Designing an antibody Fv against a DUF721 domain-containing protein

The target is a DUF721 domain-containing protein from Ignavibacteria: MPEDIKSIGDIINNDPVFSNLRNVMQQSDVVIEFIKIFPDLLKIASAVKVEKKTLFLRVENSAWRSEIKFKEKIIIDKVNEYFKDDRIKAVRFVK

The starting Fv, with VH and VL each numbered sequentially: VH: EVQLQQSGAELVRPGASVKLSCKASGYTFTDYAMHWVKQTPVHGLEWIGAIDPEDGDTVYNQKFKGKATLTADISSTTAYMELRSLTSEDSAVYFCISDLSPKLGDYWGQGTTLTVSS VL: DIVMTQSPSSLAVSAGEKVTLSCKSSQSLYYKVGGVILLAWYQQKPGLSPTLLIYWASNRASGVPDRFTGSGSGTDFTLTITSVQAEDLAVYYCKQDLYTQTFGGGTKLEIK

Folding the sequences together gives this model.
Amino acid sequence: MPEDIKSIGDIINNDPVFSNLRNVMQQSDVVIEFIKIFPDLLKIASAVKVEKKTLFLRVENSAWRSEIKFKEKIIIDKVNEYFKDDRIKAVRFVK
Amino acid sequence: EVQLQQSGAELVRPGASVKLSCKASGYTFTDYAMHWVKQTPVHGLEWIGAIDPEDGDTVYNQKFKGKATLTADISSTTAYMELRSLTSEDSAVYFCISDLSPKLGDYWGQGTTLTVSS
Amino acid sequence: DIVMTQSPSSLAVSAGEKVTLSCKSSQSLYYKVGGVILLAWYQQKPGLSPTLLIYWASNRASGVPDRFTGSGSGTDFTLTITSVQAEDLAVYYCKQDLYTQTFGGGTKLEIK
């Protein structure tokens, strides 16, 4: 690749034409990387999707669901720190 | 910006109940827990509990179970704390606190002074 | 419950001096989910509500001057103010947030 040609990543990240694709990729990244960010949640919680900056988790144990709910600030801050970007603003739960 | 506007000072008699309010603005009310804290000279700051405004789920400090009831009204973006069977031990300044991210801040209301006096 | 013990209970210093405030917890405040230490410091100026200074033991909240430094791990925590100013007159509280919240008794800082 010539040194002065922008990478595919640079084009996707900065060109307004790709705004929708950028949003989908960023949402998928959070789900894919969730357990890398929170290895201690393996077998406790799984990320399902991100919609409108809301991370949806599946947590079957009700005590853990309540704990995570009232500590969602940690989850939000660590996800956004990991990506160096405001990827989520809330955590919600799905069946 | 983010504001928590608490209801005004209350002077009540022992045995009564009081309902304190905390009006939130400047952020999405249902996205963050609302906490309540009691402040007295003797005991300092004591955490009372928290409520998730979206579904009304609560968690309480065991010391305040039976004394405090936390509720929230999404349509008015207002959290409430009811204190029942008041005694002089309930005289304090009460704060509501929005549990936001560190980037947005940890925001405290201005406090409501409750005086329980015969 | 996790007991939070602050020392000293009060102190008076001259402007420009360095002060160190201590907070000790009855158990570790490490939270494995996220790998954070759930210890915060608050400043309460006379007649005002507390404001957050330090979160997760060592992170300054937005807008907090860099003369405020939080440090420590395990059960022993320190707030350091490297050049005290007149506006730093306040009571300083530590708080743990591991499973419930518990505040320390506070340290009153006065400026001579």

None of these binders has been made or assayed; the structures and the effects on binding are all predictions.

Trial 1 changes VH aspartate 55 to glutamate, VL glycine 34 to glutamine and VL tryptophan 56 to asparagine, and ranks far lower than the starting design. Originally, VH Asp55 forms a salt bridge with target Lys69, VL Gly34 grazes the target, and VL Trp56 lies against target Ile74 and Asp77. Losing the large ring may be costly, but the variant cannot be placed reliably enough to tell. The starting design remains the template, the best design so far, on which each trial builds.

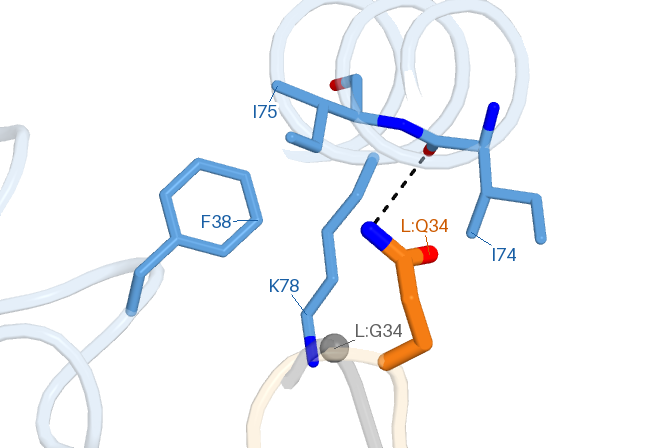
VL glycine 34 to glutamine near target Phe38, Ile74, Ile75 and Lys78, with the old side chain gray, the new one orange and target residues blue. These views use one predicted model apiece and draw its polar contacts as dashes; the discussion ignores those that don't recur across predictions.

Trial 2, VH aspartate 52 to glutamate with VL aspartate 97 to glutamine, is predicted to weaken binding. VH Asp52 packs and pairs with target Lys69, whereas glutamate finds no stable contact, and VH Ala33 and Ala50 leave target Phe70. VL position 97 stays marginal. Since glutamate keeps the charge, side-chain length probably matters at VH 52.

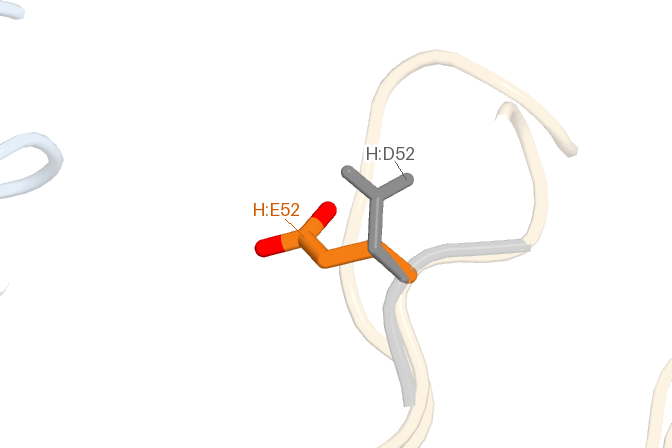
VH aspartate 52 to glutamate, with the old binder laid onto the new pose and no target residue close enough to draw.

In trial 3, VH serine 101 to aspartate and VL lysine 32 to alanine leave the ranking about level, so the template stays. VH Ser101 has little contact to lose, while VL Ala32 gives up the lysine's packing against target Asp40. Gains and losses elsewhere, around target Phe70, Lys73 and Arg92, may cancel.

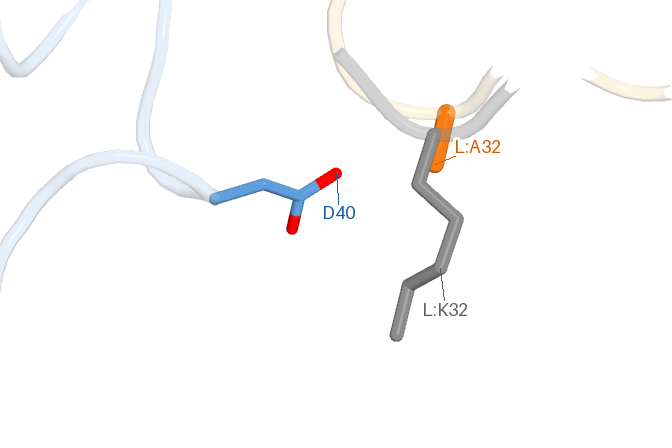
VL lysine 32 to alanine beside target Asp40.

Trial 4 changes VH alanine 33 to tryptophan, VH aspartate 99 to glutamate and VH proline 102 to isoleucine. It ranks higher and becomes the template. Alanine reaches only target Phe70; tryptophan also covers target Lys69 and hydrogen bonds to its backbone, while VH His35 and Trp47 join in around Phe70. VH Glu99 trades a salt bridge with target Lys73 for packing. VH Ile102 loses packing with that lysine but gains a backbone hydrogen bond to target Asp77, plausibly through the amide hydrogen that proline lacks. No mutation can be credited alone.

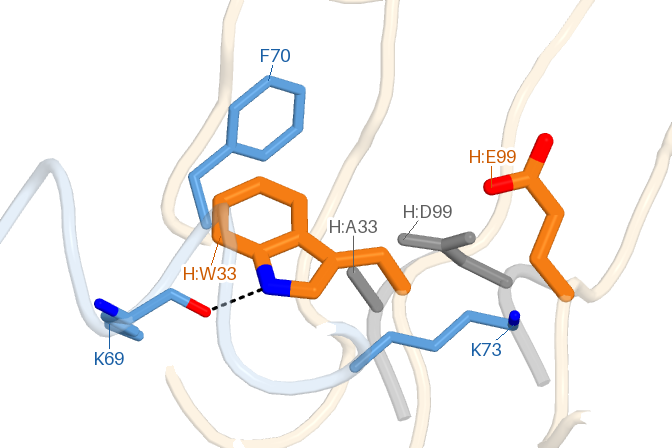
VH alanine 33 to tryptophan and VH aspartate 99 to glutamate, with target Lys69, Phe70 and Lys73.

Trial 5, VL glutamine 101 to histidine, leaves predicted binding essentially unchanged and is not kept. Glutamine has no lasting contact, and histidine only brushes target Phe70.

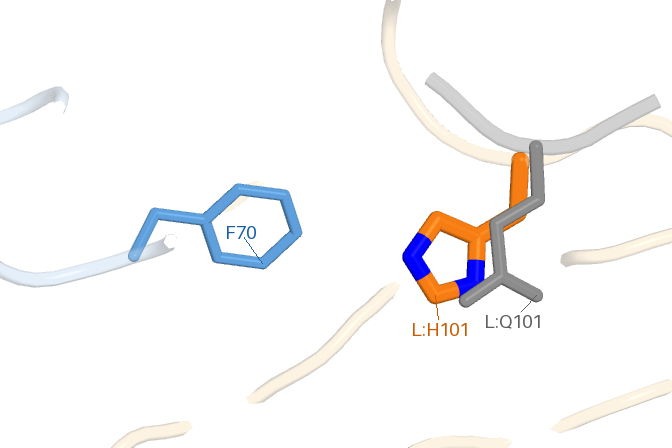
VL glutamine 101 to histidine near target Phe70.

In trial 6, VH aspartate 31 to tyrosine and VH glutamate 54 to tyrosine are together predicted to strengthen binding, and both enter the template. The old acids form salt bridges with target Arg92. Now VH Tyr31 rests on target Lys89 and Ala90, VH Tyr54 keeps the packing against Arg92, and VH Thr30 gains a backbone hydrogen bond to that arginine. Exposed salt bridges compete with water, so covering this patch with rings may be worth more than pairing its charge.

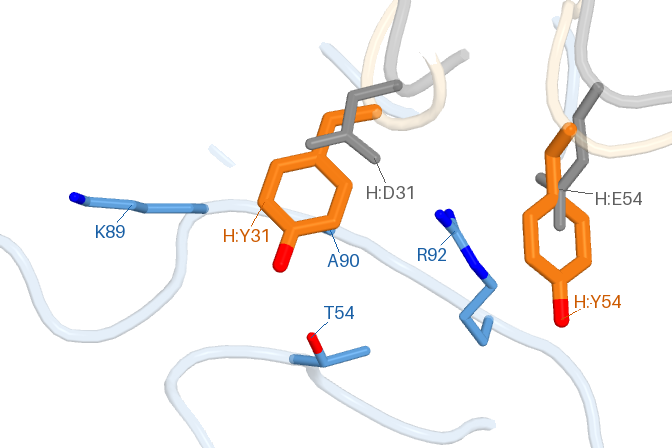
VH aspartate 31 to tyrosine and VH glutamate 54 to tyrosine, with target Lys89, Ala90 and Arg92.

Trial 7 combines VH glutamate 99 to aspartate, VL tyrosine 31 to aspartate and VL glycine 34 to leucine, and ranks far lower. VH Asp99 restores the salt bridge to target Lys73, and VL Leu34 adds packing on target Phe38, Lys71 and Ile74. However, VL Tyr31 hydrogen bonds to target Glu67 and lies across Glu67, Lys71 and Ile74. Its replacement pairs with Lys71 but puts negative charge beside Glu67, a plausible penalty that this combination cannot isolate.

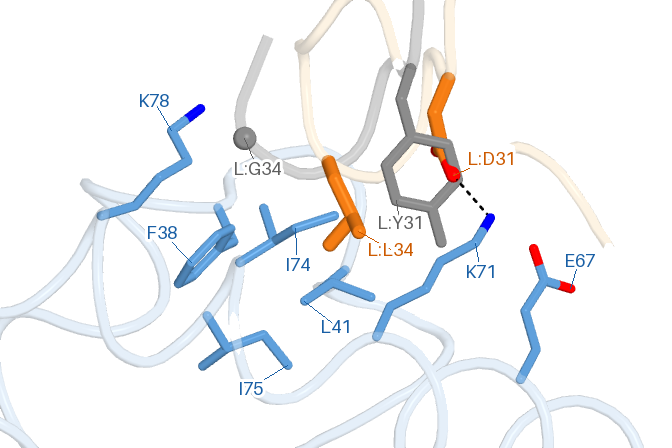
VL glycine 34 to leucine and VL tyrosine 31 to aspartate, with target Phe38, Glu67, Lys71 and Ile74.

Trial 8, VH tyrosine 31 to tryptophan with VL tryptophan 56 to phenylalanine, is predicted to weaken binding greatly. VH Trp31 keeps target Lys89 but loses Ala90. VL Trp56 covers target Asp77 and Lys78, whereas phenylalanine hardly reaches Asp77, and the VH Ile102 hydrogen bond also disappears. Aromatic residues seem not to be interchangeable at one or both sites.

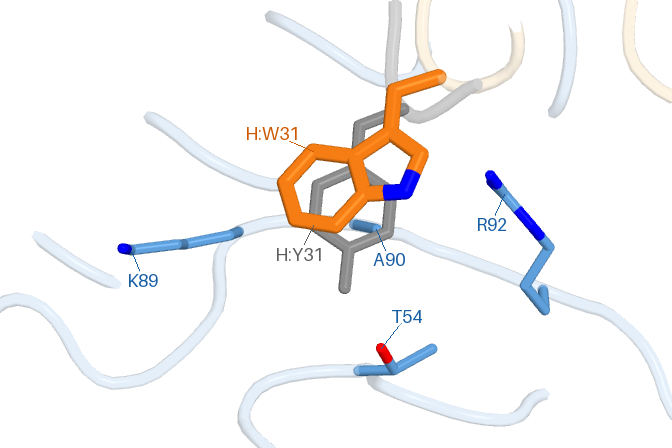
VH tyrosine 31 to tryptophan, with target Lys89, Ala90 and Arg92.

Trial 9 changes only VL tyrosine 31 to aspartate, and ranks far lower. Aspartate again forms a salt bridge with target Lys71, but loses the hydrogen bond to target Glu67 and brings like charge close to it. The new pair apparently cannot repay the repulsion and the missing ring. This mutation could by itself account for trial 7.

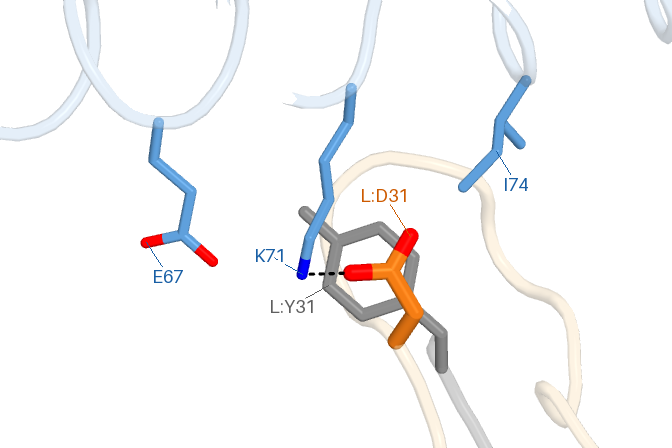
VL tyrosine 31 to aspartate, with target Glu67, Lys71 and Ile74.

With VL aspartate 97 to serine, trial 10 ranks about level, and the template stands. Either residue only skims target Lys71, suggesting that this charge contributes little.

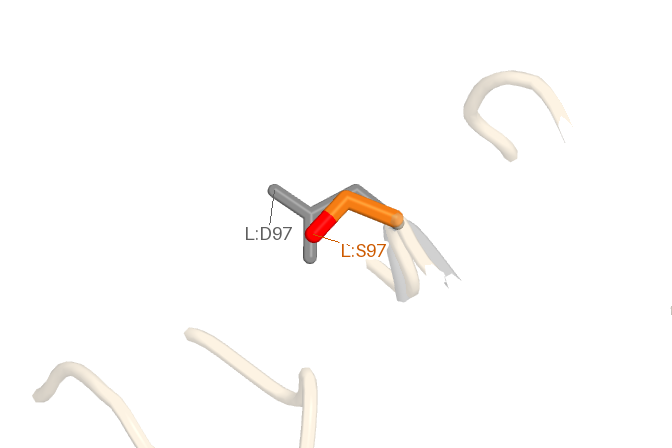
VL aspartate 97 to serine, with no target residue close enough to draw.

Trial 11 pairs VH serine 101 to glycine with VL tyrosine 31 to valine, and predicted binding weakens sharply. No dependable model of the complex emerges. VH Ser101 only grazes the target, while valine lacks the ring and hydroxyl of VL Tyr31. That loss is the likelier cause, although glycine could also loosen its loop.

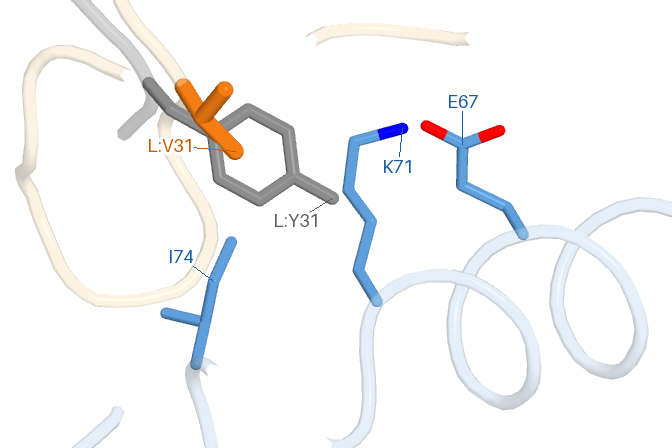
VL tyrosine 31 to valine, with target Glu67, Lys71 and Ile74.

In trial 12, VH tyrosine 31 to aspartate, VH tryptophan 33 to phenylalanine and VH glutamate 99 to aspartate give a design that ranks lower. VH Asp31 loses the packing on target Lys89 and Ala90. VH Phe33 still covers target Lys69 and Phe70, but misses Glu72 and has no ring nitrogen to bond with the Lys69 backbone. The salt bridge regained between VH Asp99 and target Lys73 apparently does not compensate.

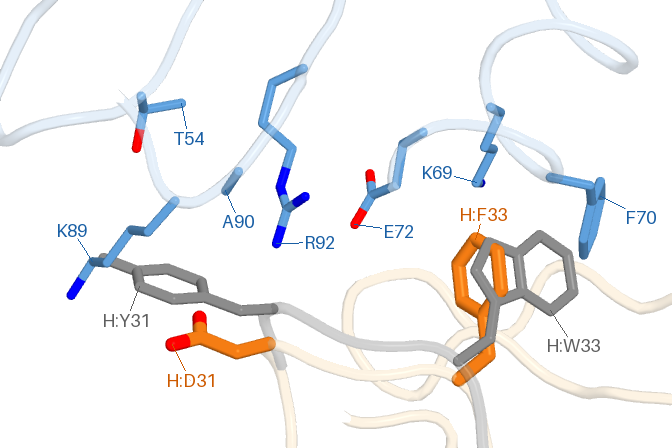
VH tryptophan 33 to phenylalanine and VH tyrosine 31 to aspartate, with target Lys69, Phe70, Lys89 and Ala90.

Trial 13, VH tryptophan 33 to aspartate with VH leucine 100 to isoleucine, ranks far lower. Aspartate still meets target Phe70 but loses the contacts with target Lys69 and Glu72, and VH His35 and Trp47 come away from Phe70. VH Leu100 has only a faint contact to lose, so removal of the tryptophan is the more probable cause.

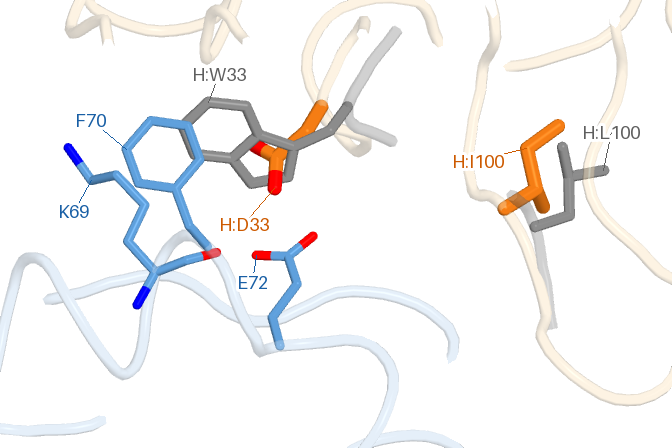
VH tryptophan 33 to aspartate and VH leucine 100 to isoleucine, with target Lys69, Phe70 and Glu72.

Trial 14 changes VH isoleucine 102 to proline, VL lysine 32 to arginine and VL valine 33 to histidine, and is predicted to weaken binding severely. In the template, VH Ile102 bonds to target Asp77, VL Lys32 leans on target Asp40, and VL Val33 meets target Phe38 and Leu41. Proline removes a backbone donor, and histidine may be too polar for its neighbors, but the variant's position is too uncertain to check either idea.

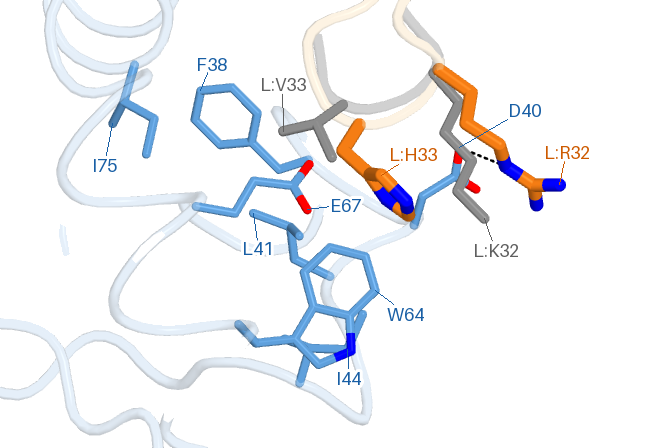
VL valine 33 to histidine and VL lysine 32 to arginine, with target Phe38, Asp40, Leu41 and Trp64.

With VH leucine 100 to phenylalanine, VL lysine 32 to tyrosine and VL leucine 38 to tyrosine, trial 15 ranks far lower. VL Leu38 sits against target Lys71 and Ile74, where a ring might not fit. All the mutations add bulk, but without a trustworthy model, crowding remains a guess.

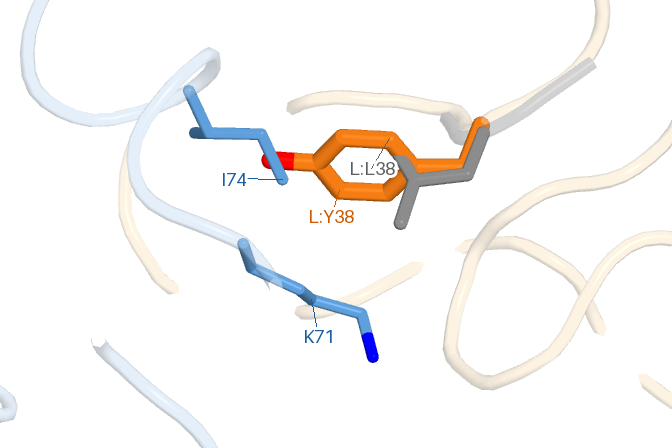
VL leucine 38 to tyrosine near target Lys71 and Ile74, with the variant laid onto the template's pose.

Trial 16, VL glycine 34 to leucine alone, is predicted to strengthen binding and becomes the template. Leucine keeps glycine's backbone hydrogen bond to target Lys78 and settles among target Phe38, Leu41, Ile74 and Ile75. VL Lys32 also gains a salt bridge with target Asp40. Burying this nonpolar patch probably outweighs the packing that VL Tyr31 and Val33 give up there. The same mutation appears in trial 7, where its companions seem to mask the benefit.

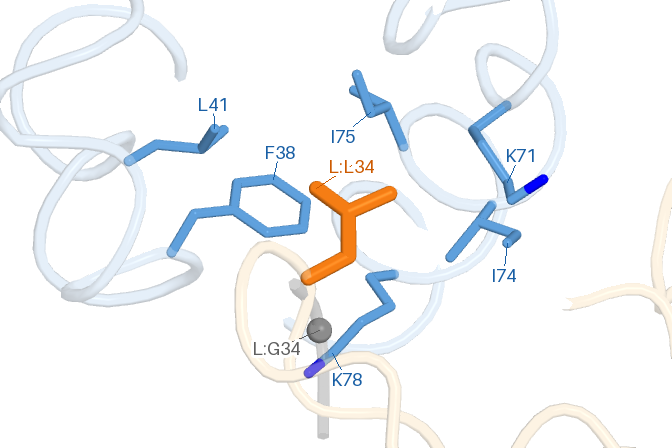
VL glycine 34 to leucine, with target Phe38, Leu41, Ile74, Ile75 and Lys78.

In trial 17, VL tyrosine 31 to histidine ranks lower. Histidine keeps the hydrogen bond to target Glu67 but not the packing on Glu67 and Lys71, and VL Lys32 lets go of target Asp40. The hydrogen bond alone thus seems insufficient.

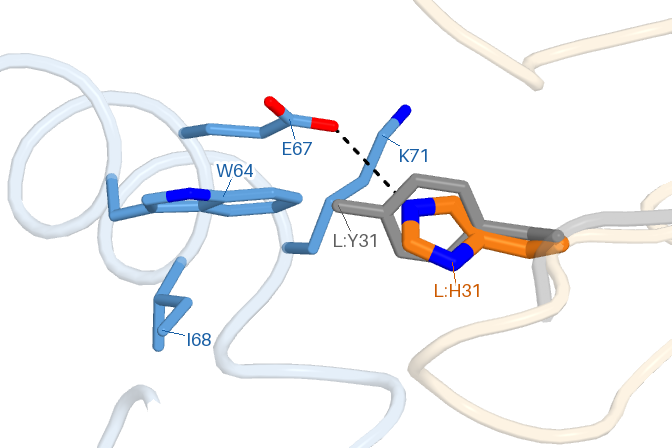
VL tyrosine 31 to histidine, with target Trp64, Glu67, Ile68 and Lys71.

Trial 18, VL tyrosine 31 to aspartate with VL lysine 32 to serine, is predicted to weaken binding. Aspartate once more pairs with target Lys71 while sitting near the like charge of Glu67, and serine loses the packing and salt bridge with target Asp40. Both mutations may contribute.

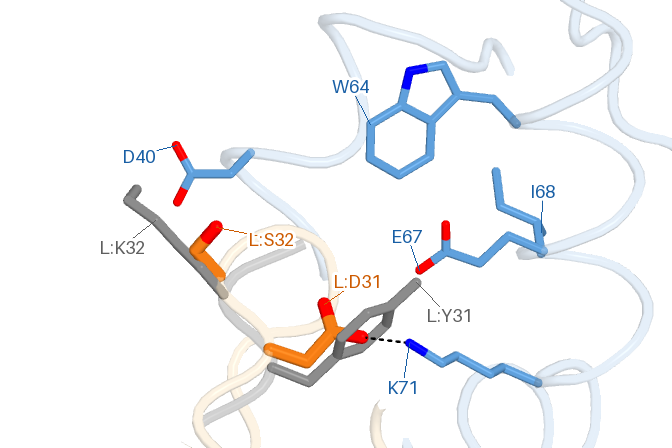
VL tyrosine 31 to aspartate and VL lysine 32 to serine, with target Asp40, Glu67 and Lys71.

The best design is the template from trial 16, which ranks far higher than the start. It carries VH Tyr31, Trp33, Tyr54, Glu99 and Ile102, together with VL Leu34.

Its sequence is: VH: EVQLQQSGAELVRPGASVKLSCKASGYTFTYYWMHWVKQTPVHGLEWIGAIDPYDGDTVYNQKFKGKATLTADISSTTAYMELRSLTSEDSAVYFCISELSIKLGDYWGQGTTLTVSS VL: DIVMTQSPSSLAVSAGEKVTLSCKSSQSLYYKVLGVILLAWYQQKPGLSPTLLIYWASNRASGVPDRFTGSGSGTDFTLTITSVQAEDLAVYYCKQDLYTQTFGGGTKLEIK

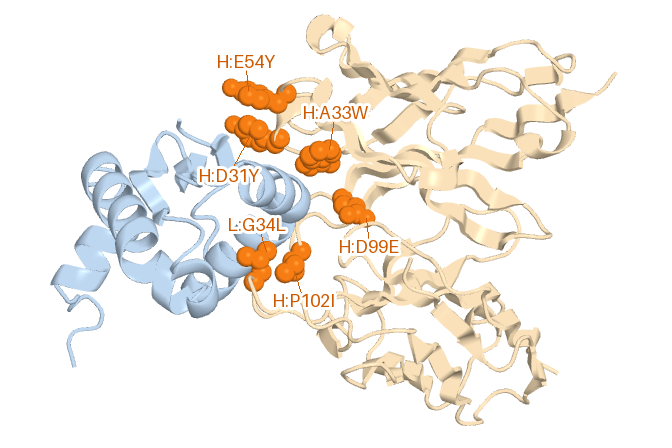
The whole final complex, with the target pale blue, the binder pale orange and side chains that differ from the start as orange spheres.

The predictions favor a binder that covers the target's nonpolar patches while keeping well-placed polar contacts. The clearest evidence, from single mutations, supports leucine at VL 34 against target Phe38, Leu41, Ile74 and Ile75, and tyrosine at VL 31 for both packing and a hydrogen bond at target Glu67. Combined mutations support tryptophan at VH 33 over target Lys69 and Phe70, tyrosines at VH 31 and 54 along target Lys89, Ala90 and Arg92, and isoleucine at VH 102 with its backbone bonded to target Asp77. They also suggest keeping the short acid at VH 52 beside target Lys69 and the broad tryptophan at VL 56 over target Asp77 and Lys78.

The predictions disfavor an acid at VL 31, smaller replacements for the interface rings, and trading broad packing for a salt bridge. The substitutions tried alone at VL 97 and 101, where contact is marginal, make little predicted difference.